# Mutating a minibinder against the flagellar secretion chaperone FliS

Target, FliS from Gammaproteobacteria: MALKGINAYKKGNLKQQISQADPHKLTEMLMQGTLDKLAYTKGCIERKDYAGKSEHISRATAILMNLRDTLELEAGGEVADNLYSLYDYMIQRLIDANVQNNLKIVDEVITLFLLIKTAWSQIPESSKQEAYEMQRQKRQAVI

Starting minibinder: DDDDDEGLSPEERERKREAQKDAADFERSMKENPGSPEFREALLENIQDREDLKELLDELFGV

This is the structural model for those sequences.
Amino acid sequence: MALKGINAYKKGNLKQQISQADPHKLTEMLMQGTLDKLAYTKGCIERKDYAGKSEHISRATAILMNLRDTLELEAGGEVADNLYSLYDYMIQRLIDANVQNNLKIVDEVITLFLLIKTAWSQIPESSKQEAYEMQRQKRQAVI
Amino acid sequence: DDDDDEGLSPEERERKREAQKDAADFERSMKENPGSPEFREALLENIQDREDLKELLDELFGV
């Protein structure tokens, strides 16, 4: 009787969800929020609500800048380099979309960002547990 | 792809082609090694900086 949609519709206290989520879930929520802002941007463009468009697209752009700037380029190797370039491109395209009110550009960014979010969501549970164990060992070694 | 390129300067077209290559390379890497250590390490700073992440989420969702 466990329907996937029931858990997605359980909107309880969002602040409680943030406080209780592990780091992987927190990142996934940020990525979903970015997609939500891009969807709101499209709706605003369609309605010619240019103030709302600017608000939402600026928020999405700021999140992309944070994701780009916090990449671990040395440890992440080629994957980190690819992600950096993709985030940088998406940021430049959103600036263009904001100036041009161009839905196609917003859709392009959504498509690229979904590649990244999908890969994040598909990380196996065993890989997540391995990463958390490595973090615990690093913290113990420092002490 | 011609329709997507309309109105782009030559410089913008080149950046778009580079981004398409980067996306294809990323997608191929993720299919070959899902949840790779490289992918986790690339994003590890986001996980470790939980206070900054919570602040972004609070602003994003208004909580």

All structures and outcomes were computed rather than measured, with each effect judged by comparing predicted interfaces.

## K16->A/R40->L

K16->A/R40->L left predicted binding about the same. Alanine gave up most of the lysine's packing against target Y89. Leucine lost the arginine's salt bridge to target E130 but added nonpolar contacts with target W120 and I123. Losses and gains may have cancelled, and the starting design was retained.

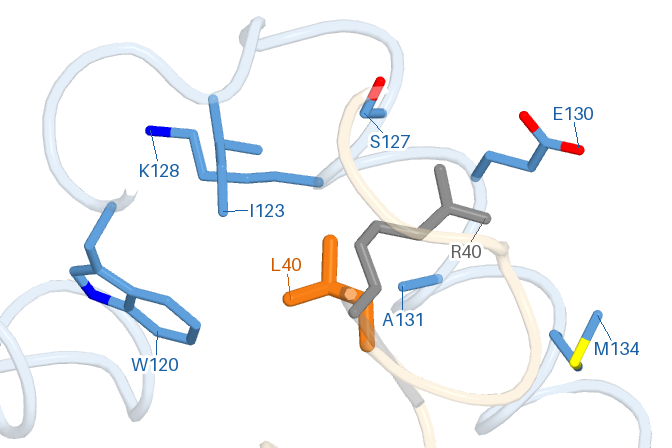
R40->L near target W120, I123 and E130, with the old side chain gray, the new one orange and target residues blue. These views use one predicted model apiece and draw its polar contacts as dashes; the text counts only contacts that most of the models share.

## D22->Q/L60->F

The variant D22->Q/L60->F came out level in the prediction and was set aside. Glutamine rested against target L86, as aspartate had. Phenylalanine kept the leucine's contacts with target G33, K37 and I63 and also reached R59, but the extra bulk brought no evident benefit.

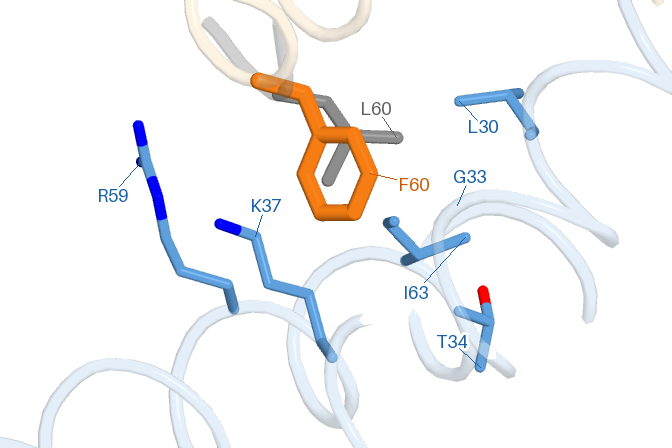
L60->F beside target G33, K37, R59 and I63.

## N46->Q/K54->R

N46->Q/K54->R outperformed the start in silico and became the best design so far. Asparagine had hydrogen-bonded to target T70. Glutamine, one methylene longer, instead bonded to target Y87 and lay against both that ring and W120. Binder position 54 touched target I18 either way, so the glutamine's reach was the likelier cause, although it was not tested alone.

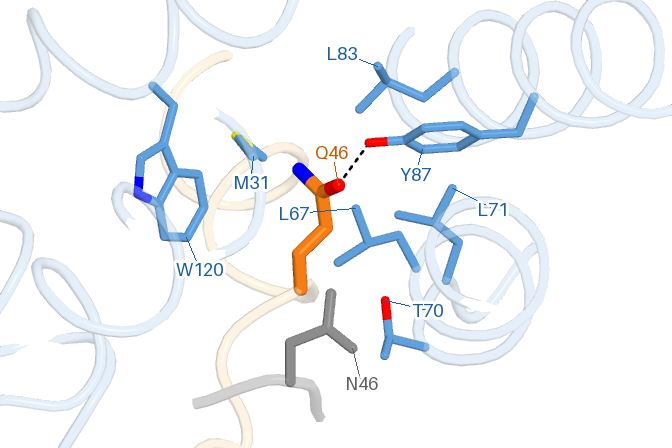
N46->Q among target T70, Y87 and W120.

## D25->N/E45->S

D25->N/E45->S was expected to help, and both mutations were carried forward. Binder position 25 only grazed target N82 before and after, while serine lost the glutamate's hydrogen bond to the backbone of target E72. Elsewhere, binder E38 gained hydrogen bonds to the backbone of target E78 and V79. Removing two negative charges may have eased the approach to this acidic stretch.

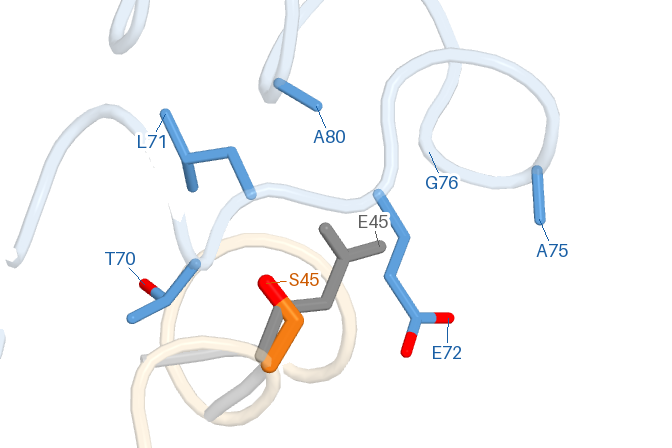
E45->S next to target T70, L71 and E72.

## E41->T/R54->E

With E41->T/R54->E, predicted binding hardly moved, and neither mutation was kept. Threonine met target A75, where glutamate had lacked a stable partner. Binder position 54 stayed against target I18 despite the charge reversal, suggesting that this contact relied on the side chain's carbons more than its charge.

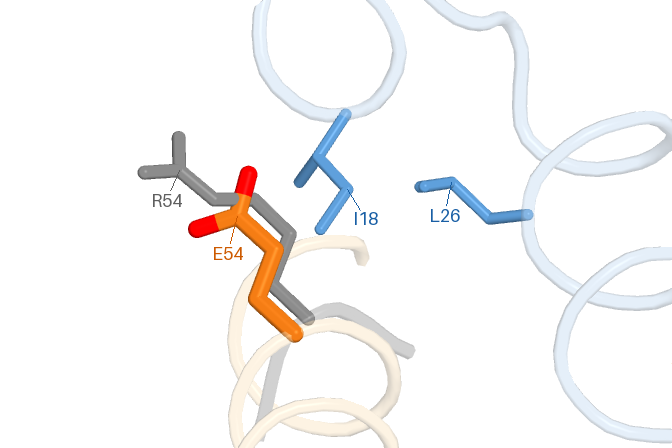
R54->E alongside target I18 and L26.

## D22->S/M30->R/I47->L

D22->S/M30->R/I47->L came out ahead in the prediction, becoming the best design so far. Serine kept target L86 and added N82. Arginine traded the methionine's contacts with target L115 and T118 for a hydrogen bond to Q122. Leucine, in a binder loop, retained target W120 and Y132 while reaching P23 and H24. Its different branching may have fitted these rings better, but the gain could not be assigned to one mutation.

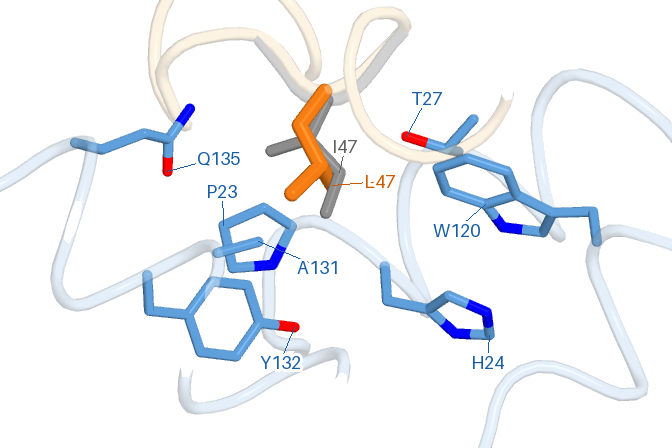
I47->L among target P23, H24, W120 and Y132.

## F26->Y/R54->K

Predicted binding was much weaker with F26->Y/R54->K, which was discarded. On binder helix 2, F26 had occupied a nonpolar patch of target V79, L83, L115, I116 and A119. Tyrosine gained target L86 and a hydrogen bond to the L115 backbone, but lost V79 and A119. Lysine preserved the contact with target I18, so a poor fit of the added hydroxyl seemed the likelier explanation.

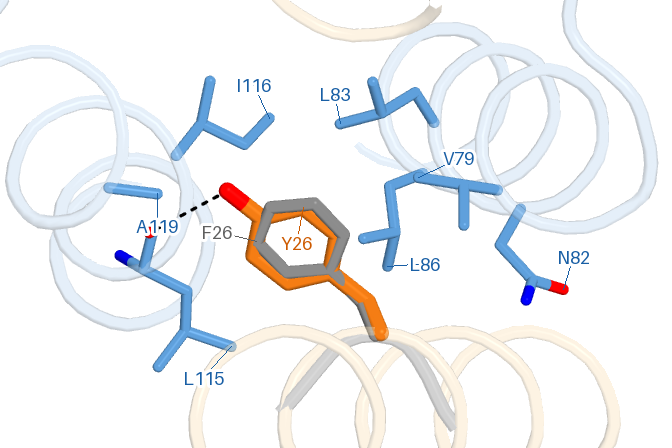
F26->Y with target V79, L83, L115, I116 and A119.

## S45->L/F61->Q

S45->L/F61->Q fell far behind in the prediction and was dropped. Leucine added target A75 to an existing contact with E72. Near the binder's C-terminus, F61 had lain against target G33, whereas glutamine found no lasting partner. Binder E38 also lost its backbone partners, target E78 and V79. Glycine leaves room on a helix for a large nonpolar group, so uncovering that spot may have contributed.

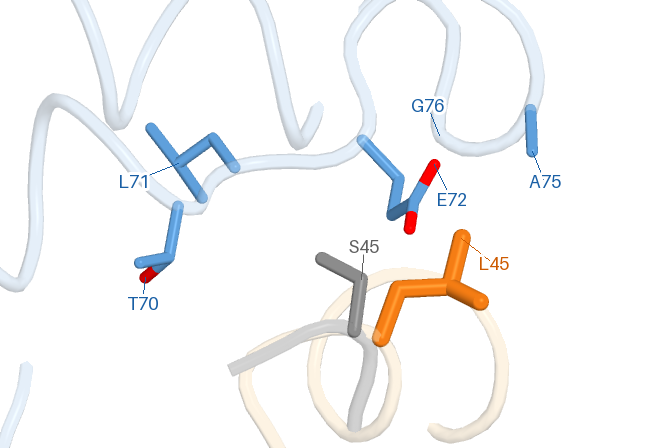
S45->L near target E72 and A75.

## F26->V/R50->W

F26->V/R50->W was expected to be a much weaker binder and was not retained. The small valine reached only target L83 and L115, leaving much of the phenylalanine's patch uncovered. Tryptophan stayed against target L26 but hydrogen-bonded to the backbone of target I18 instead of A21. Lost nonpolar packing plausibly mattered, though replacing the arginine could also have been costly.

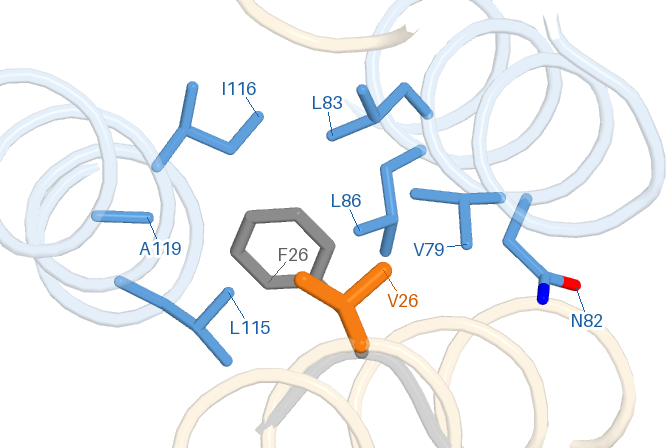
F26->V facing target V79, L83, L115, I116 and A119.

## E27->L/L47->F/E59->M

E27->L/L47->F/E59->M underperformed badly in silico, leaving the best design so far unchanged. Binder position 27 still touched target L115. Phenylalanine added target A131 and Q135, and methionine added packing against target R59, A62 and I63. Binder E38 lost its hydrogen bond to the backbone of target V79, but the contacts did not readily explain so large a decline.

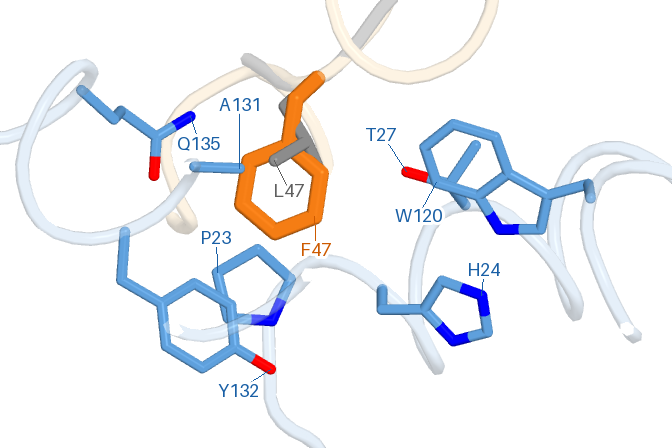
L47->F among target P23, H24, W120, A131, Y132 and Q135.

## D3->E/R40->L/E55->R/L60->Q

Predicted binding was stronger with D3->E/R40->L/E55->R/L60->Q, and all four mutations were kept. Binder positions 3 and 55 had no persistent target contact in either form. L40 met target I123 in place of P124 and S127, while Q60 kept only target I63 from the old leucine's partners. Neighboring binder F61 now reached target L30, perhaps using space the leucine had vacated. The source of the gain remained uncertain.

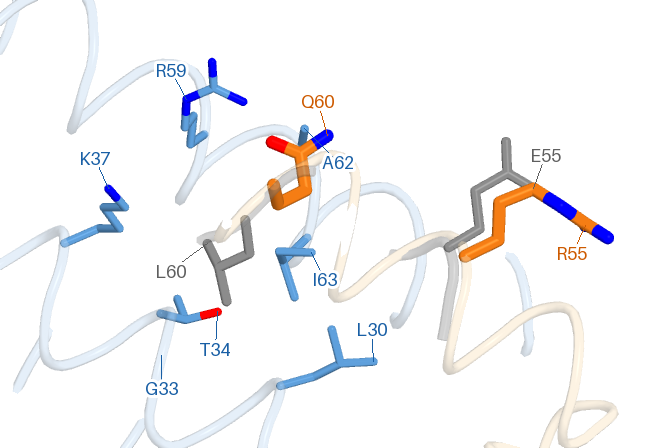
L60->Q and E55->R, shown with target L30, G33, K37, R59 and I63.

## F26->I/R30->K

F26->I/R30->K was expected to hurt greatly and was rejected. Isoleucine picked up target N82 but lost V79, I116 and A119, the same residues valine had failed to reach. Lysine kept target A119 without the arginine's contact with T118 or hydrogen bond to Q122. A β-branched residue again seemed a poor substitute for the ring, although either mutation could have contributed.

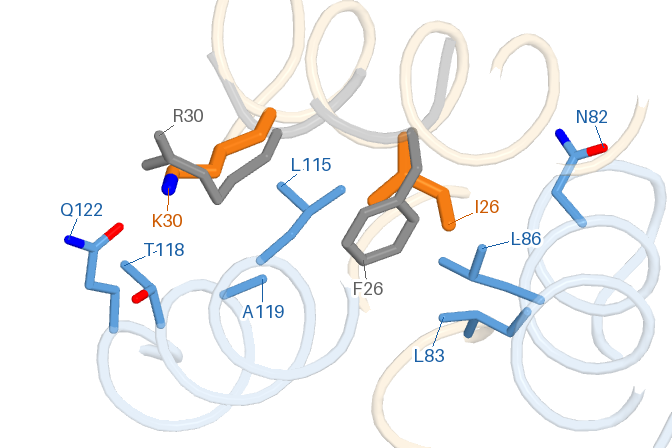
F26->I and R30->K near target L83, L115, T118, A119 and Q122.

## L44->R/Q48->Y

The prediction put L44->R/Q48->Y far behind, so it was not adopted. Binder L44 had nestled against target W120, I123, S127 and A131, whereas arginine touched only M134. Tyrosine moved to target Q135, abandoning the glutamine's hydrogen bond to N66 and contact with T70. Binder L43 also lost target A119 and I123, suggesting a wider disturbance of the nonpolar packing at the end of binder helix 3.

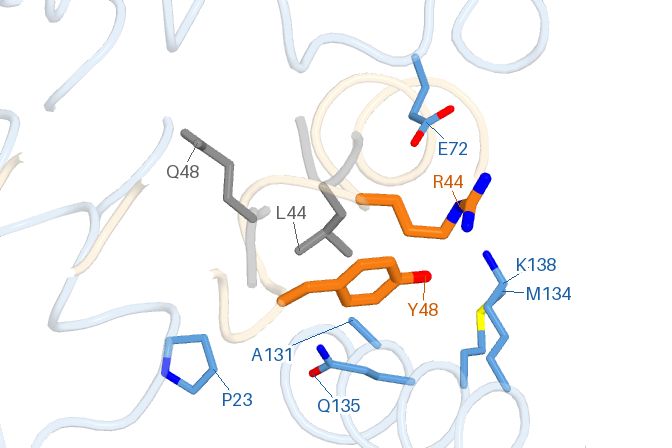
Q48->Y and L44->R with target A131, M134 and Q135, the old binder superimposed on the new pose.

## S22->L/F61->E

S22->L/F61->E strongly underperformed in silico and was set aside. Leucine added target S85 and a backbone hydrogen bond with N82. Binder F61 had covered target L30, G33, K37 and I63, but glutamate left them all for target L14 and formed no salt bridge with K37. As with glutamine, a polar side chain appeared unsuited to this surface.

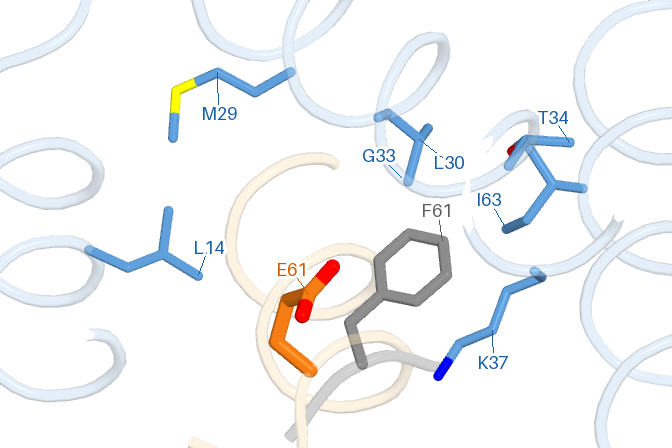
F61->E with target L14, L30, G33, K37 and I63.

## Q60->E/F61->L

Q60->E/F61->L roughly tied with the best design so far in the prediction and did not replace it. Glutamate formed a salt bridge with target R59, and leucine preserved the ring's contacts with target L30, G33, K37 and I63. Nonpolar packing may therefore have mattered more than aromaticity at binder position 61, unless the salt bridge masked a loss.

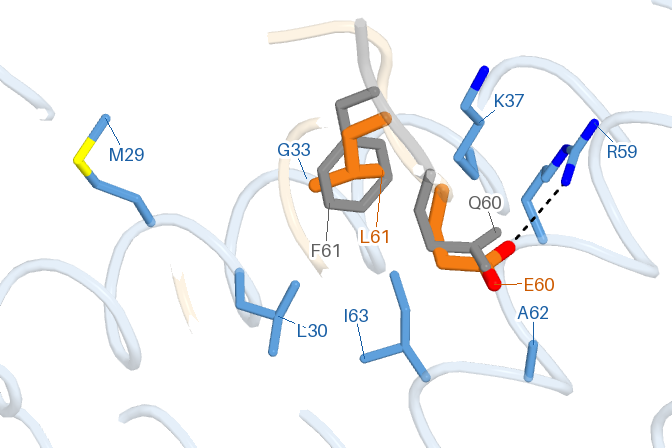
F61->L and Q60->E beside target L30, G33, K37, R59 and I63.

## S29->N/E59->W/F61->Y

S29->N/E59->W/F61->Y came out far behind in the prediction and was discarded. Beforehand, binder S29 had brushed target V79, binder E59 had made a backbone hydrogen bond with target R59, and binder F61 had covered the patch around target G33. The variant could not be placed reliably on the target, so no new contacts could explain the result.

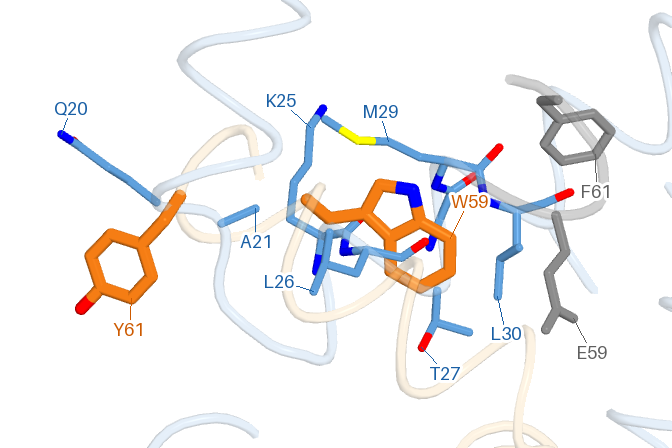
F61->Y and E59->W with target L26, M29 and L30, the variant superimposed on the earlier design's pose.

## The overall best design

The best design emerged from D3->E/R40->L/E55->R/L60->Q and also carried N46->Q/K54->R, D25->N/E45->S and D22->S/M30->R/I47->L. It was expected to be a much stronger binder than the start, and its interface was modelled with confidence.

Final sequence: DDEDDEGLSPEERERKREAQKSAANFERSRKENPGSPEFLEALLSQLQDREDLRRLLDEQFGV

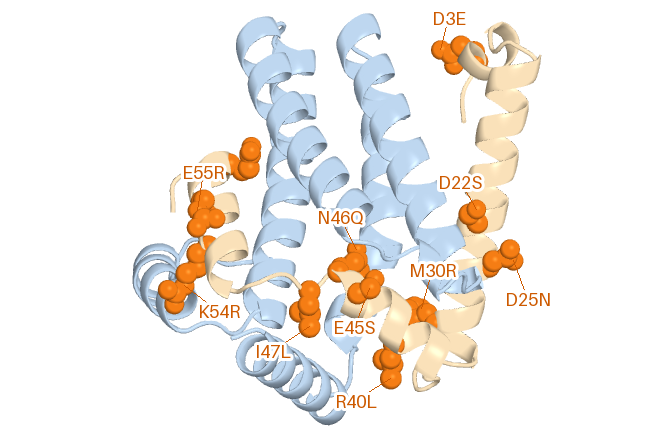
The whole final complex, with the target pale blue, the binder pale orange and side chains that differ from the start as orange spheres.

## What FliS wants from a binder

The predictions favored three nonpolar anchors, although mutations always came in groups and individual roles remained inferences. Binder F26 covered the patch around target L83 and I116. Binder L44 and L47 flanked target W120. Binder position 61 suited phenylalanine, or apparently leucine, over target L30, G33 and I63.

Around these anchors, the favored binder residues were polar and long enough to reach hydrogen-bond partners: Q46 for target Y87, R30 for target Q122, Q48 for target N66 and R50 for the backbone around target A21. Neutral replacements for the acids at binder positions 22, 25 and 45 accompanied gains, while positions 54 and 60 accepted varied chemistry.

The predictions argued against shrinking or hydroxylating binder F26, putting polar groups at position 61, charging position 44, and introducing aromatic rings at 47, 48, 50 or 59. Added contacts alone did not reliably strengthen predicted binding, especially when an anchor lost its fit.